# Fitting a minibinder to a bacterial dehydratase

The edge of a β-sheet offers backbone hydrogen bonds to any strand that can line up with it, but the side chains of that partner must also suit the surroundings. On this bacterial dehydratase, the edge lies beside a mixed surface of nonpolar, polar and charged groups. The 90-residue minibinder examined here met the edge with its fourth strand and laid a helix across the neighboring surface.

Target sequence: MIREVNPMWQPFIGKRSESVTNWVERGAVKRFAEAIQDLNPLYFDEEVAKKSRWGRLIAPPTFPMTFDYGQIEGLILPESGLIHGDQTFHYQRPLFVGEEVSCYTVLKDVTEKKGKSGRLTFLVFDRIGEDREGEPIFTATTTVVVTEAVKRGMAG

Starting binder: MIINHLGAKIVLSKGRLPDDPDRLEYTLTIYYRDLDGEKRIFVGRFRFENEDDDDEEMDKSVFENFVETSLRLLAALGDIPEELLDVKVN

All structures and outcomes here come from computational predictions, with no affinities measured. Each round mutated the working design, meaning the best binder so far.

## Round 1: Arg40→Leu and Leu73→Ser

The binder's Arg40, on the pairing strand, rested against target Ile83, while its helix residue Leu73 touched target Met65. With leucine and serine swapped in, respectively, predicted binding ended up far weaker.

No reliable complex emerged, and both mutations were dropped. Serine may have covered the methionine poorly, though neither change was tested alone.

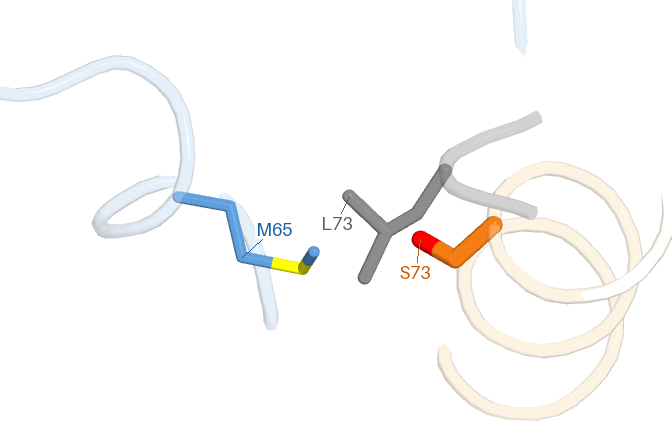
Leu73→Ser beside target Met65, with the old side chain in gray, the new one in orange and the target in blue. Here and below, any dashes link polar atoms that lie close in one sampled model; the text goes by what most predictions agree on, which may be fewer bonds.

## Round 2: Met58→His and Asn65→Gln

In the binder's helix, Met58 grazed target Asn40 and Leu42. Binder Asn65 hydrogen-bonded to target Thr62 amid Ile36, Asp38 and Pro61. Were both mutations made, binding would be expected to suffer badly.

The variant could not be placed with confidence and was discarded. Glutamine's extra carbon could have moved the amide away from its partner, but the histidine may have contributed too.

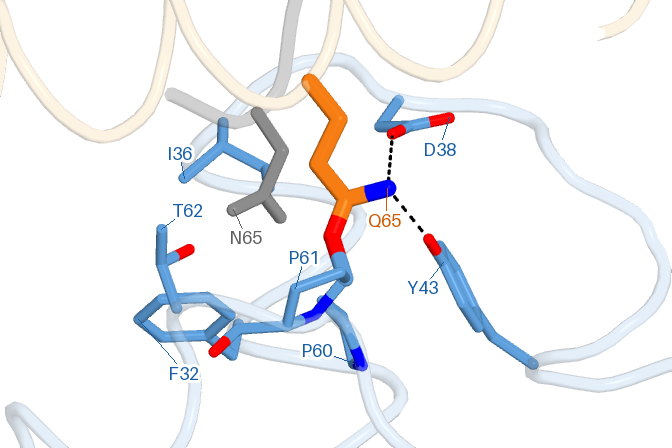
Asn65→Gln among target Ile36, Asp38, Pro61 and Thr62.

## Round 3: Asp79→Glu

Asp79, in a binder loop, had no consistent contact with the target. Lengthening it to glutamate strongly disfavored predicted binding.

The bound arrangement became uncertain, and aspartate stayed. The contacts do not explain so large an effect.

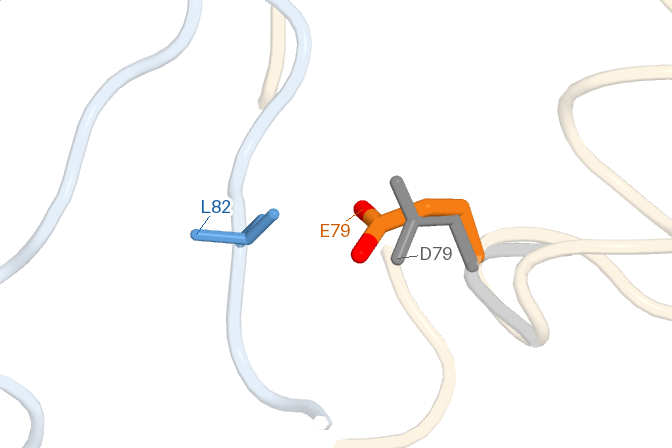
Asp79→Glu near target Leu82, with the variant overlaid on the earlier design's pose.

## Round 4: Arg47→Lys and Glu64→Asp

Binder Arg47 paired its backbone with target Phe89 and Tyr91 and lay across Thr88 and His90. On the binder's helix, Glu64 sat near the like charge of target Asp38. Swapping in lysine and aspartate left a much weaker binder in the prediction.

Both mutations were rejected, with no trustworthy structure to show the cause. Preserving each charge had not been enough to preserve the modelled interface.

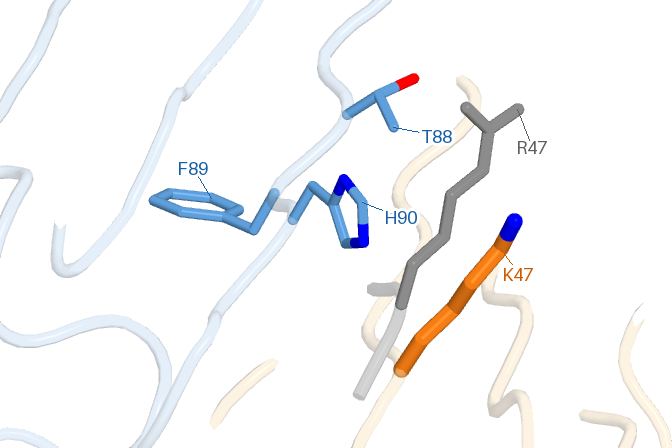
Arg47→Lys opposite target Thr88, Phe89 and His90.

## Round 5: Arg45→Val and Phe46→Gln

On the binder's strand, Arg45 made backbone hydrogen bonds to target Gln87 and Phe89 and touched Thr88. Its neighbor Phe46 nestled among target Pro61, Thr62, Phe89 and Tyr91. If these mutations were made, the prediction suggested, binding would be severely compromised.

No convincing complex formed, and the starting design stood. Placing a polar amide in a largely nonpolar patch was one plausible cost.

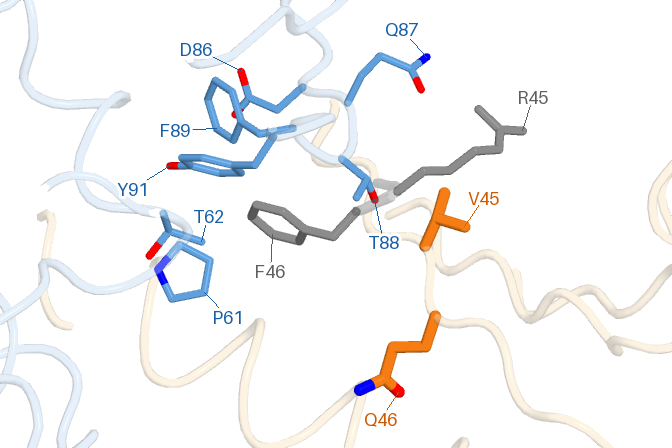
Arg45→Val and Phe46→Gln with target Pro61, Thr62, Thr88, Phe89 and Tyr91.

## Round 6: Phe42→Ser and Ser61→Asp

The binder's strand residue Phe42 leaned on target Asp86, and its helix residue Ser61 hydrogen-bonded to target Asp38, Asn40 and Tyr43. Together, the mutations weighed heavily against computed binding.

The variant found no dependable placement and was set aside. Losing the aromatic surface, bringing an acid next to target Asp38, or both could have been responsible.

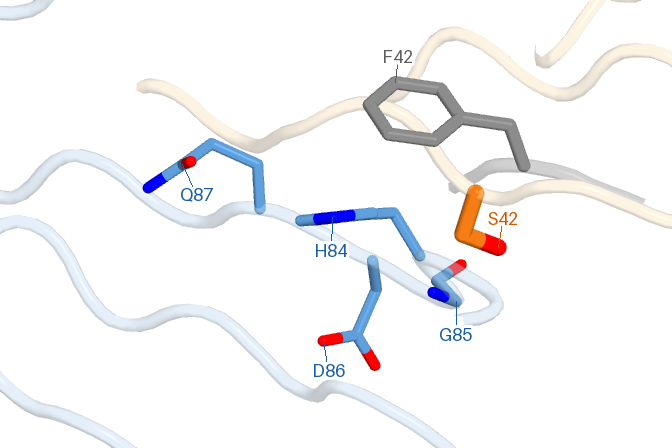
Phe42→Ser near target His84, Gly85, Asp86 and Gln87, with the variant overlaid on the earlier design's pose.

## Round 7: Val43→Arg and Phe46→Val

Binder Val43 paired through its backbone with target Gly85 and Gln87, while binder Phe46 occupied the patch around target Pro61 and Phe89. With arginine and valine in their places, the design came out a stronger predicted binder and became the working design.

Arg43 kept the backbone bonds, and Val46 still touched target Phe89. In the binder's helix, Val62 now reached target Pro61 and Phe66 reached target Thr62 and Phe89, although binder Arg40 lost target Ile83. The smaller valine may have let the helix settle closer, but its effect was not isolated.

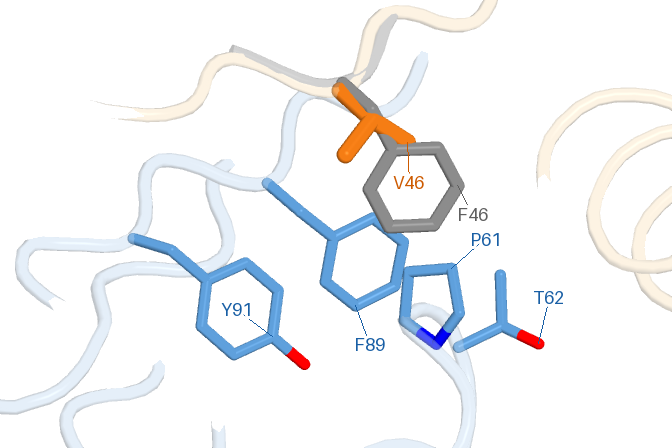
Phe46→Val among target Pro61, Thr62, Phe89 and Tyr91.

## Round 8: Glu64→Arg and Leu77→Ser

On the binder's helix, Glu64 still faced target Asp38, and Leu77 lay against target His84. Were this pair of mutations made, binding would be expected to improve, so both were carried forward.

Arg64 only brushed target Gln37, and Ser77 made slight contact with target Leu82 and His84. With no firm new contact, relief of repulsion between the acids is a reasonable guess, though the serine may also have mattered.

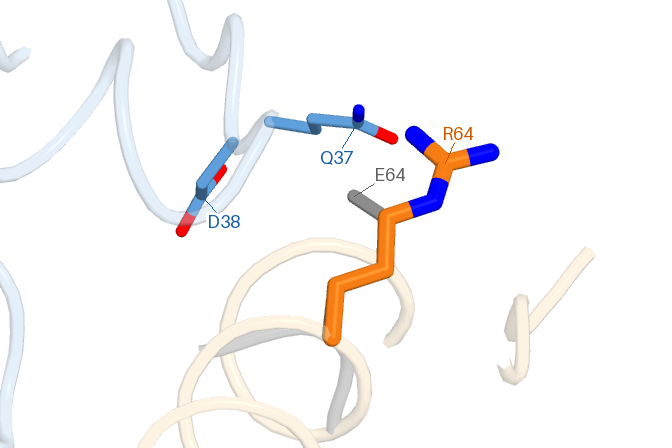
Glu64→Arg beside target Gln37 and Asp38.

## Round 9: Glu49→Ser and Ser61→Asp

Glu49, at the end of the binder's strand, hydrogen-bonded to target His90, paired with Tyr91 and touched Gln92. Binder Ser61 hydrogen-bonded to target Asp38 and Tyr43. These mutations disfavored modelled binding and were not kept.

Ser49 merely skimmed target His90 and Tyr91, losing the backbone pairing. Asp61 bonded to target Asn40 and Tyr43 but sat close to Asp38. A frayed strand end and charge repulsion may have outweighed gains elsewhere, including a salt bridge from binder Arg45 to target Asp86.

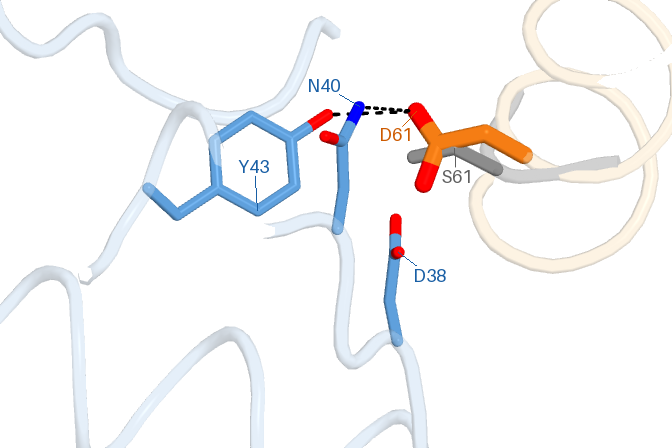
Ser61→Asp among target Asp38, Asn40 and Tyr43.

## Round 10: Glu68→Lys and Asp79→Glu

The binder's helix residue Glu68 rested on target Ile36, and its loop residue Asp79 now lightly touched target Leu82, Ile83 and His84. Swapping in lysine and glutamate produced a stronger predicted binder, the new working design.

Lys68 kept its contact and added a hydrogen bond to target Gln37. Glu79 lay against target Ile83 and hydrogen-bonded to the backbone and side chain of His84. The same glutamate had fared badly in round 3, so any benefit from its reach probably depended on Lys68 or the intervening mutations.

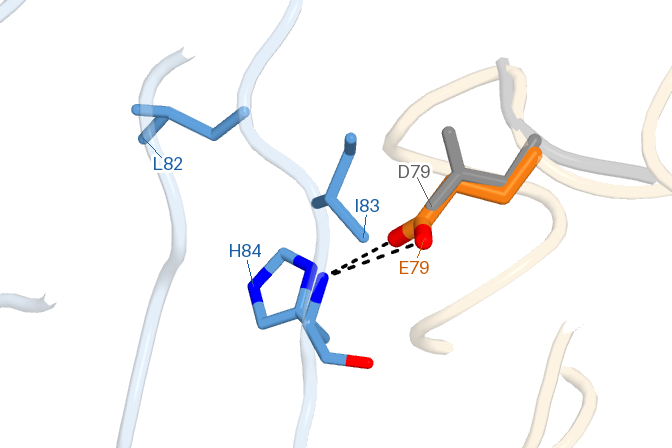
Asp79→Glu alongside target Leu82, Ile83 and His84.

## Round 11: Asn65→Phe

Binder Asn65 hydrogen-bonded to target Thr62 and touched Ile36 and Pro61. If phenylalanine replaced it, predicted binding would be about the same, so asparagine stayed.

The ring spread across target Phe32, Ala33, Ile36, Asp38, Tyr43, Pro60 and Pro61. The bond to Thr62 disappeared, as did binder Ser61's contact with target Asn40. Broader packing apparently offset the lost polar interactions, which suggests that bulk alone did not explain round 2.

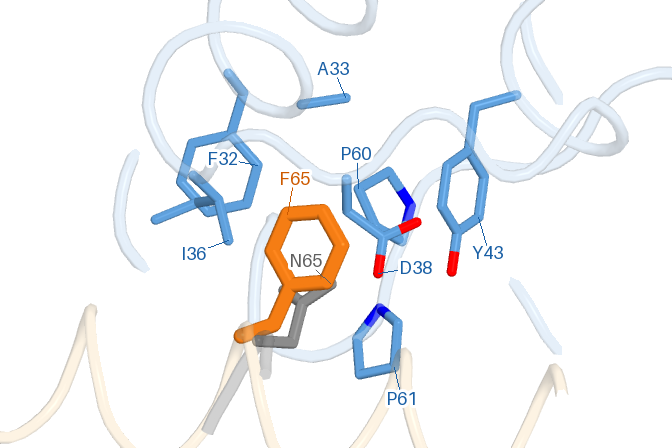
Asn65→Phe surrounded by target Phe32, Ile36, Asp38, Tyr43 and Pro61.

## Round 12: Val62→Tyr

Val62, on the binder's helix, sat against target Pro61. Tyrosine here had an essentially neutral influence on computed binding and was not adopted.

It touched the same proline. Binder Arg45 gained a salt bridge to target Asp86 while binder Phe66 lost target Phe89, among other shifts that seemingly cancelled out.

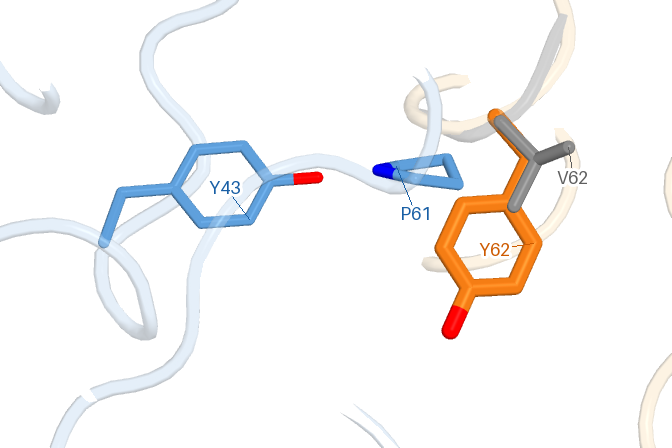
Val62→Tyr near target Tyr43 and Pro61.

## Round 13: Ile41→Val and Arg47→Glu

On the binder's strand, Ile41 grazed target His84 and Gly85, and Arg47 covered target Thr88 and His90. With valine and glutamate swapped in, the variant was predicted to bind much like the working design, which was retained.

Val41 remained peripheral. Glu47 lost target Thr88 but kept His90 and the pairing with Phe89 and Tyr91. Backbone bonding may explain the tolerance for charge reversal, and that tolerance casts some suspicion on Glu64→Asp in round 4.

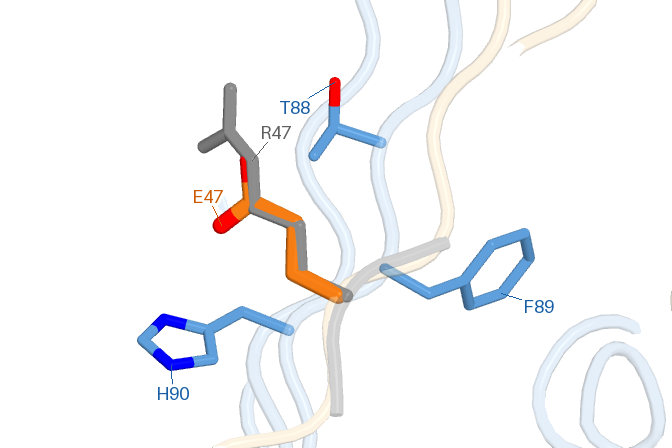
Arg47→Glu opposite target Thr88, Phe89 and His90.

## Round 14: Phe66→Leu

Phe66 extended from the binder's helix to target Thr62 and Phe89. Were it trimmed to leucine, binding would be expected to strengthen, and the mutation joined the working design.

Leu66 itself scarcely reached target Thr62. However, binder Val46 gained contact with target Pro61 and binder Arg45 hydrogen-bonded to target Thr88, while binder Phe42 lost target Gln87. Removing bulk may have let the middle of the strand seat better.

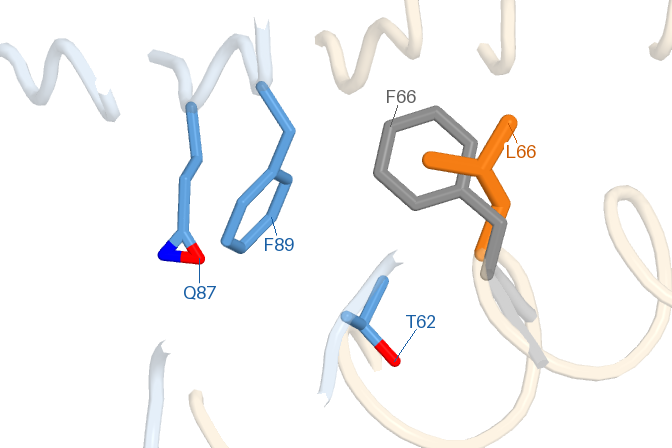
Phe66→Leu near target Thr62, Gln87 and Phe89.

## Round 15: Arg72→Gly

Arg72, in the binder's helix, made only glancing contact with target Ala35 and Ile36. Removing its side chain neither favored nor disfavored predicted binding appreciably, and arginine stayed.

Glycine made no lasting contact, suggesting that this position contributed little to the interface.

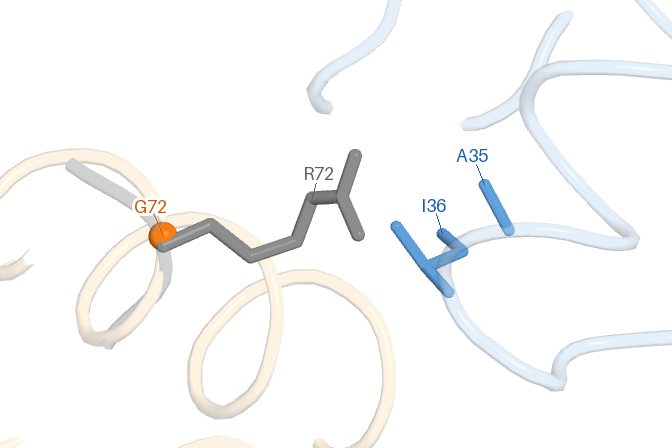
Arg72→Gly beside target Ala35 and Ile36.

## Round 16: Ile41→Val and Glu51→Asp

Binder Ile41 still brushed target His84 and Gly85, while Glu51, in a binder loop, formed a salt bridge with target Arg53. Swapping in the shorter pair left modelled binding about level, and the working design stood.

Val41 kept the light contacts and Asp51 kept the bridge, perhaps because the loop could accommodate a shorter acid.

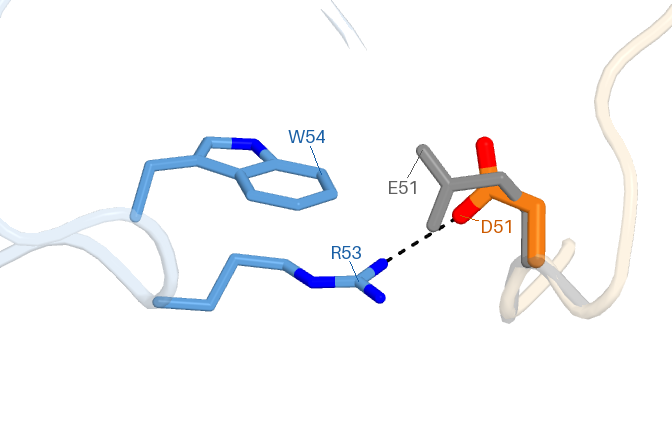
Glu51→Asp near target Arg53 and Trp54.

## Round 17: Leu73→Met

On the binder's helix, Leu73 lay against target Met65 and His84. If methionine took its place, computed binding would be largely untouched, so leucine remained.

Met73 met the same partners, while binder Arg40 and Phe42 regained target Ile83 and Gln87, respectively. Either nonpolar side chain seemed able to cover this spot.

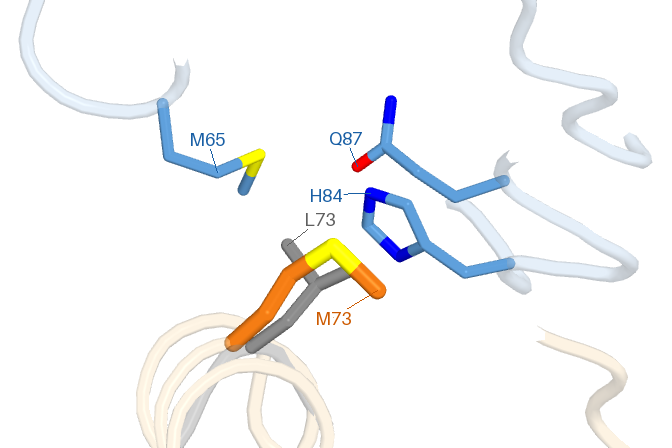
Leu73→Met with target Met65, His84 and Gln87.

## The resulting design

The best design was the one from round 14, with far better predicted binding than the start. It carried Val43→Arg, Phe46→Val, Glu64→Arg, Phe66→Leu, Glu68→Lys, Leu77→Ser and Asp79→Glu. In its confidently modelled interface, binder Arg64 formed a salt bridge with target Asp38.

Final sequence: MIINHLGAKIVLSKGRLPDDPDRLEYTLTIYYRDLDGEKRIFRGRVRFENEDDDDEEMDKSVFRNLVKTSLRLLAASGEIPEELLDVKVN

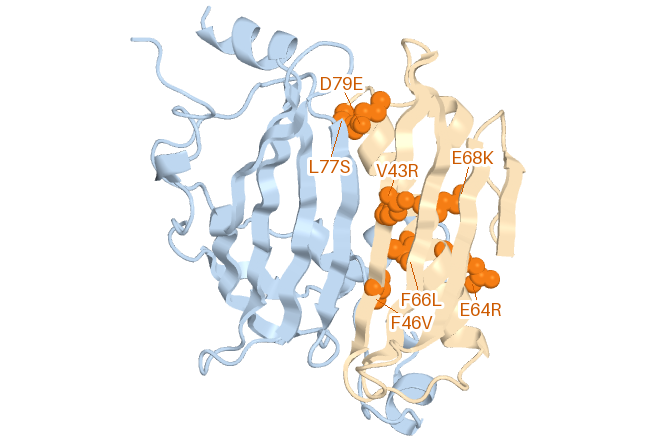
The whole final complex, with the target in pale blue, the binder in pale orange and side chains that differ from the start as orange spheres.

## What this target wants from a binder

The predictions favor a strand whose positions 43, 45, 47 and 49 pair with the target backbone from Gly85 to Tyr91. Position 47 accepted either charge, while Glu49, which also bonded to target His90, appears worth keeping. Near target Pro61 and Phe89, they favor modest nonpolar side chains, such as binder Val46 and Leu66, over a pair of phenylalanines.

Along the binder's helix, the favored pattern is a small hydrogen-bonding serine at 61, positive charges at 64 and 68 facing target Asp38 and Gln37, asparagine or phenylalanine at 65, and leucine or methionine at 73. In the binder's loops, either acid at 51 suited target Arg53, whereas Glu79 engaged target His84 only in a later background.

The predictions argue against acids near target Asp38 and against polar replacements at binder positions 42, 46 and 73, although these warnings rest on paired mutations.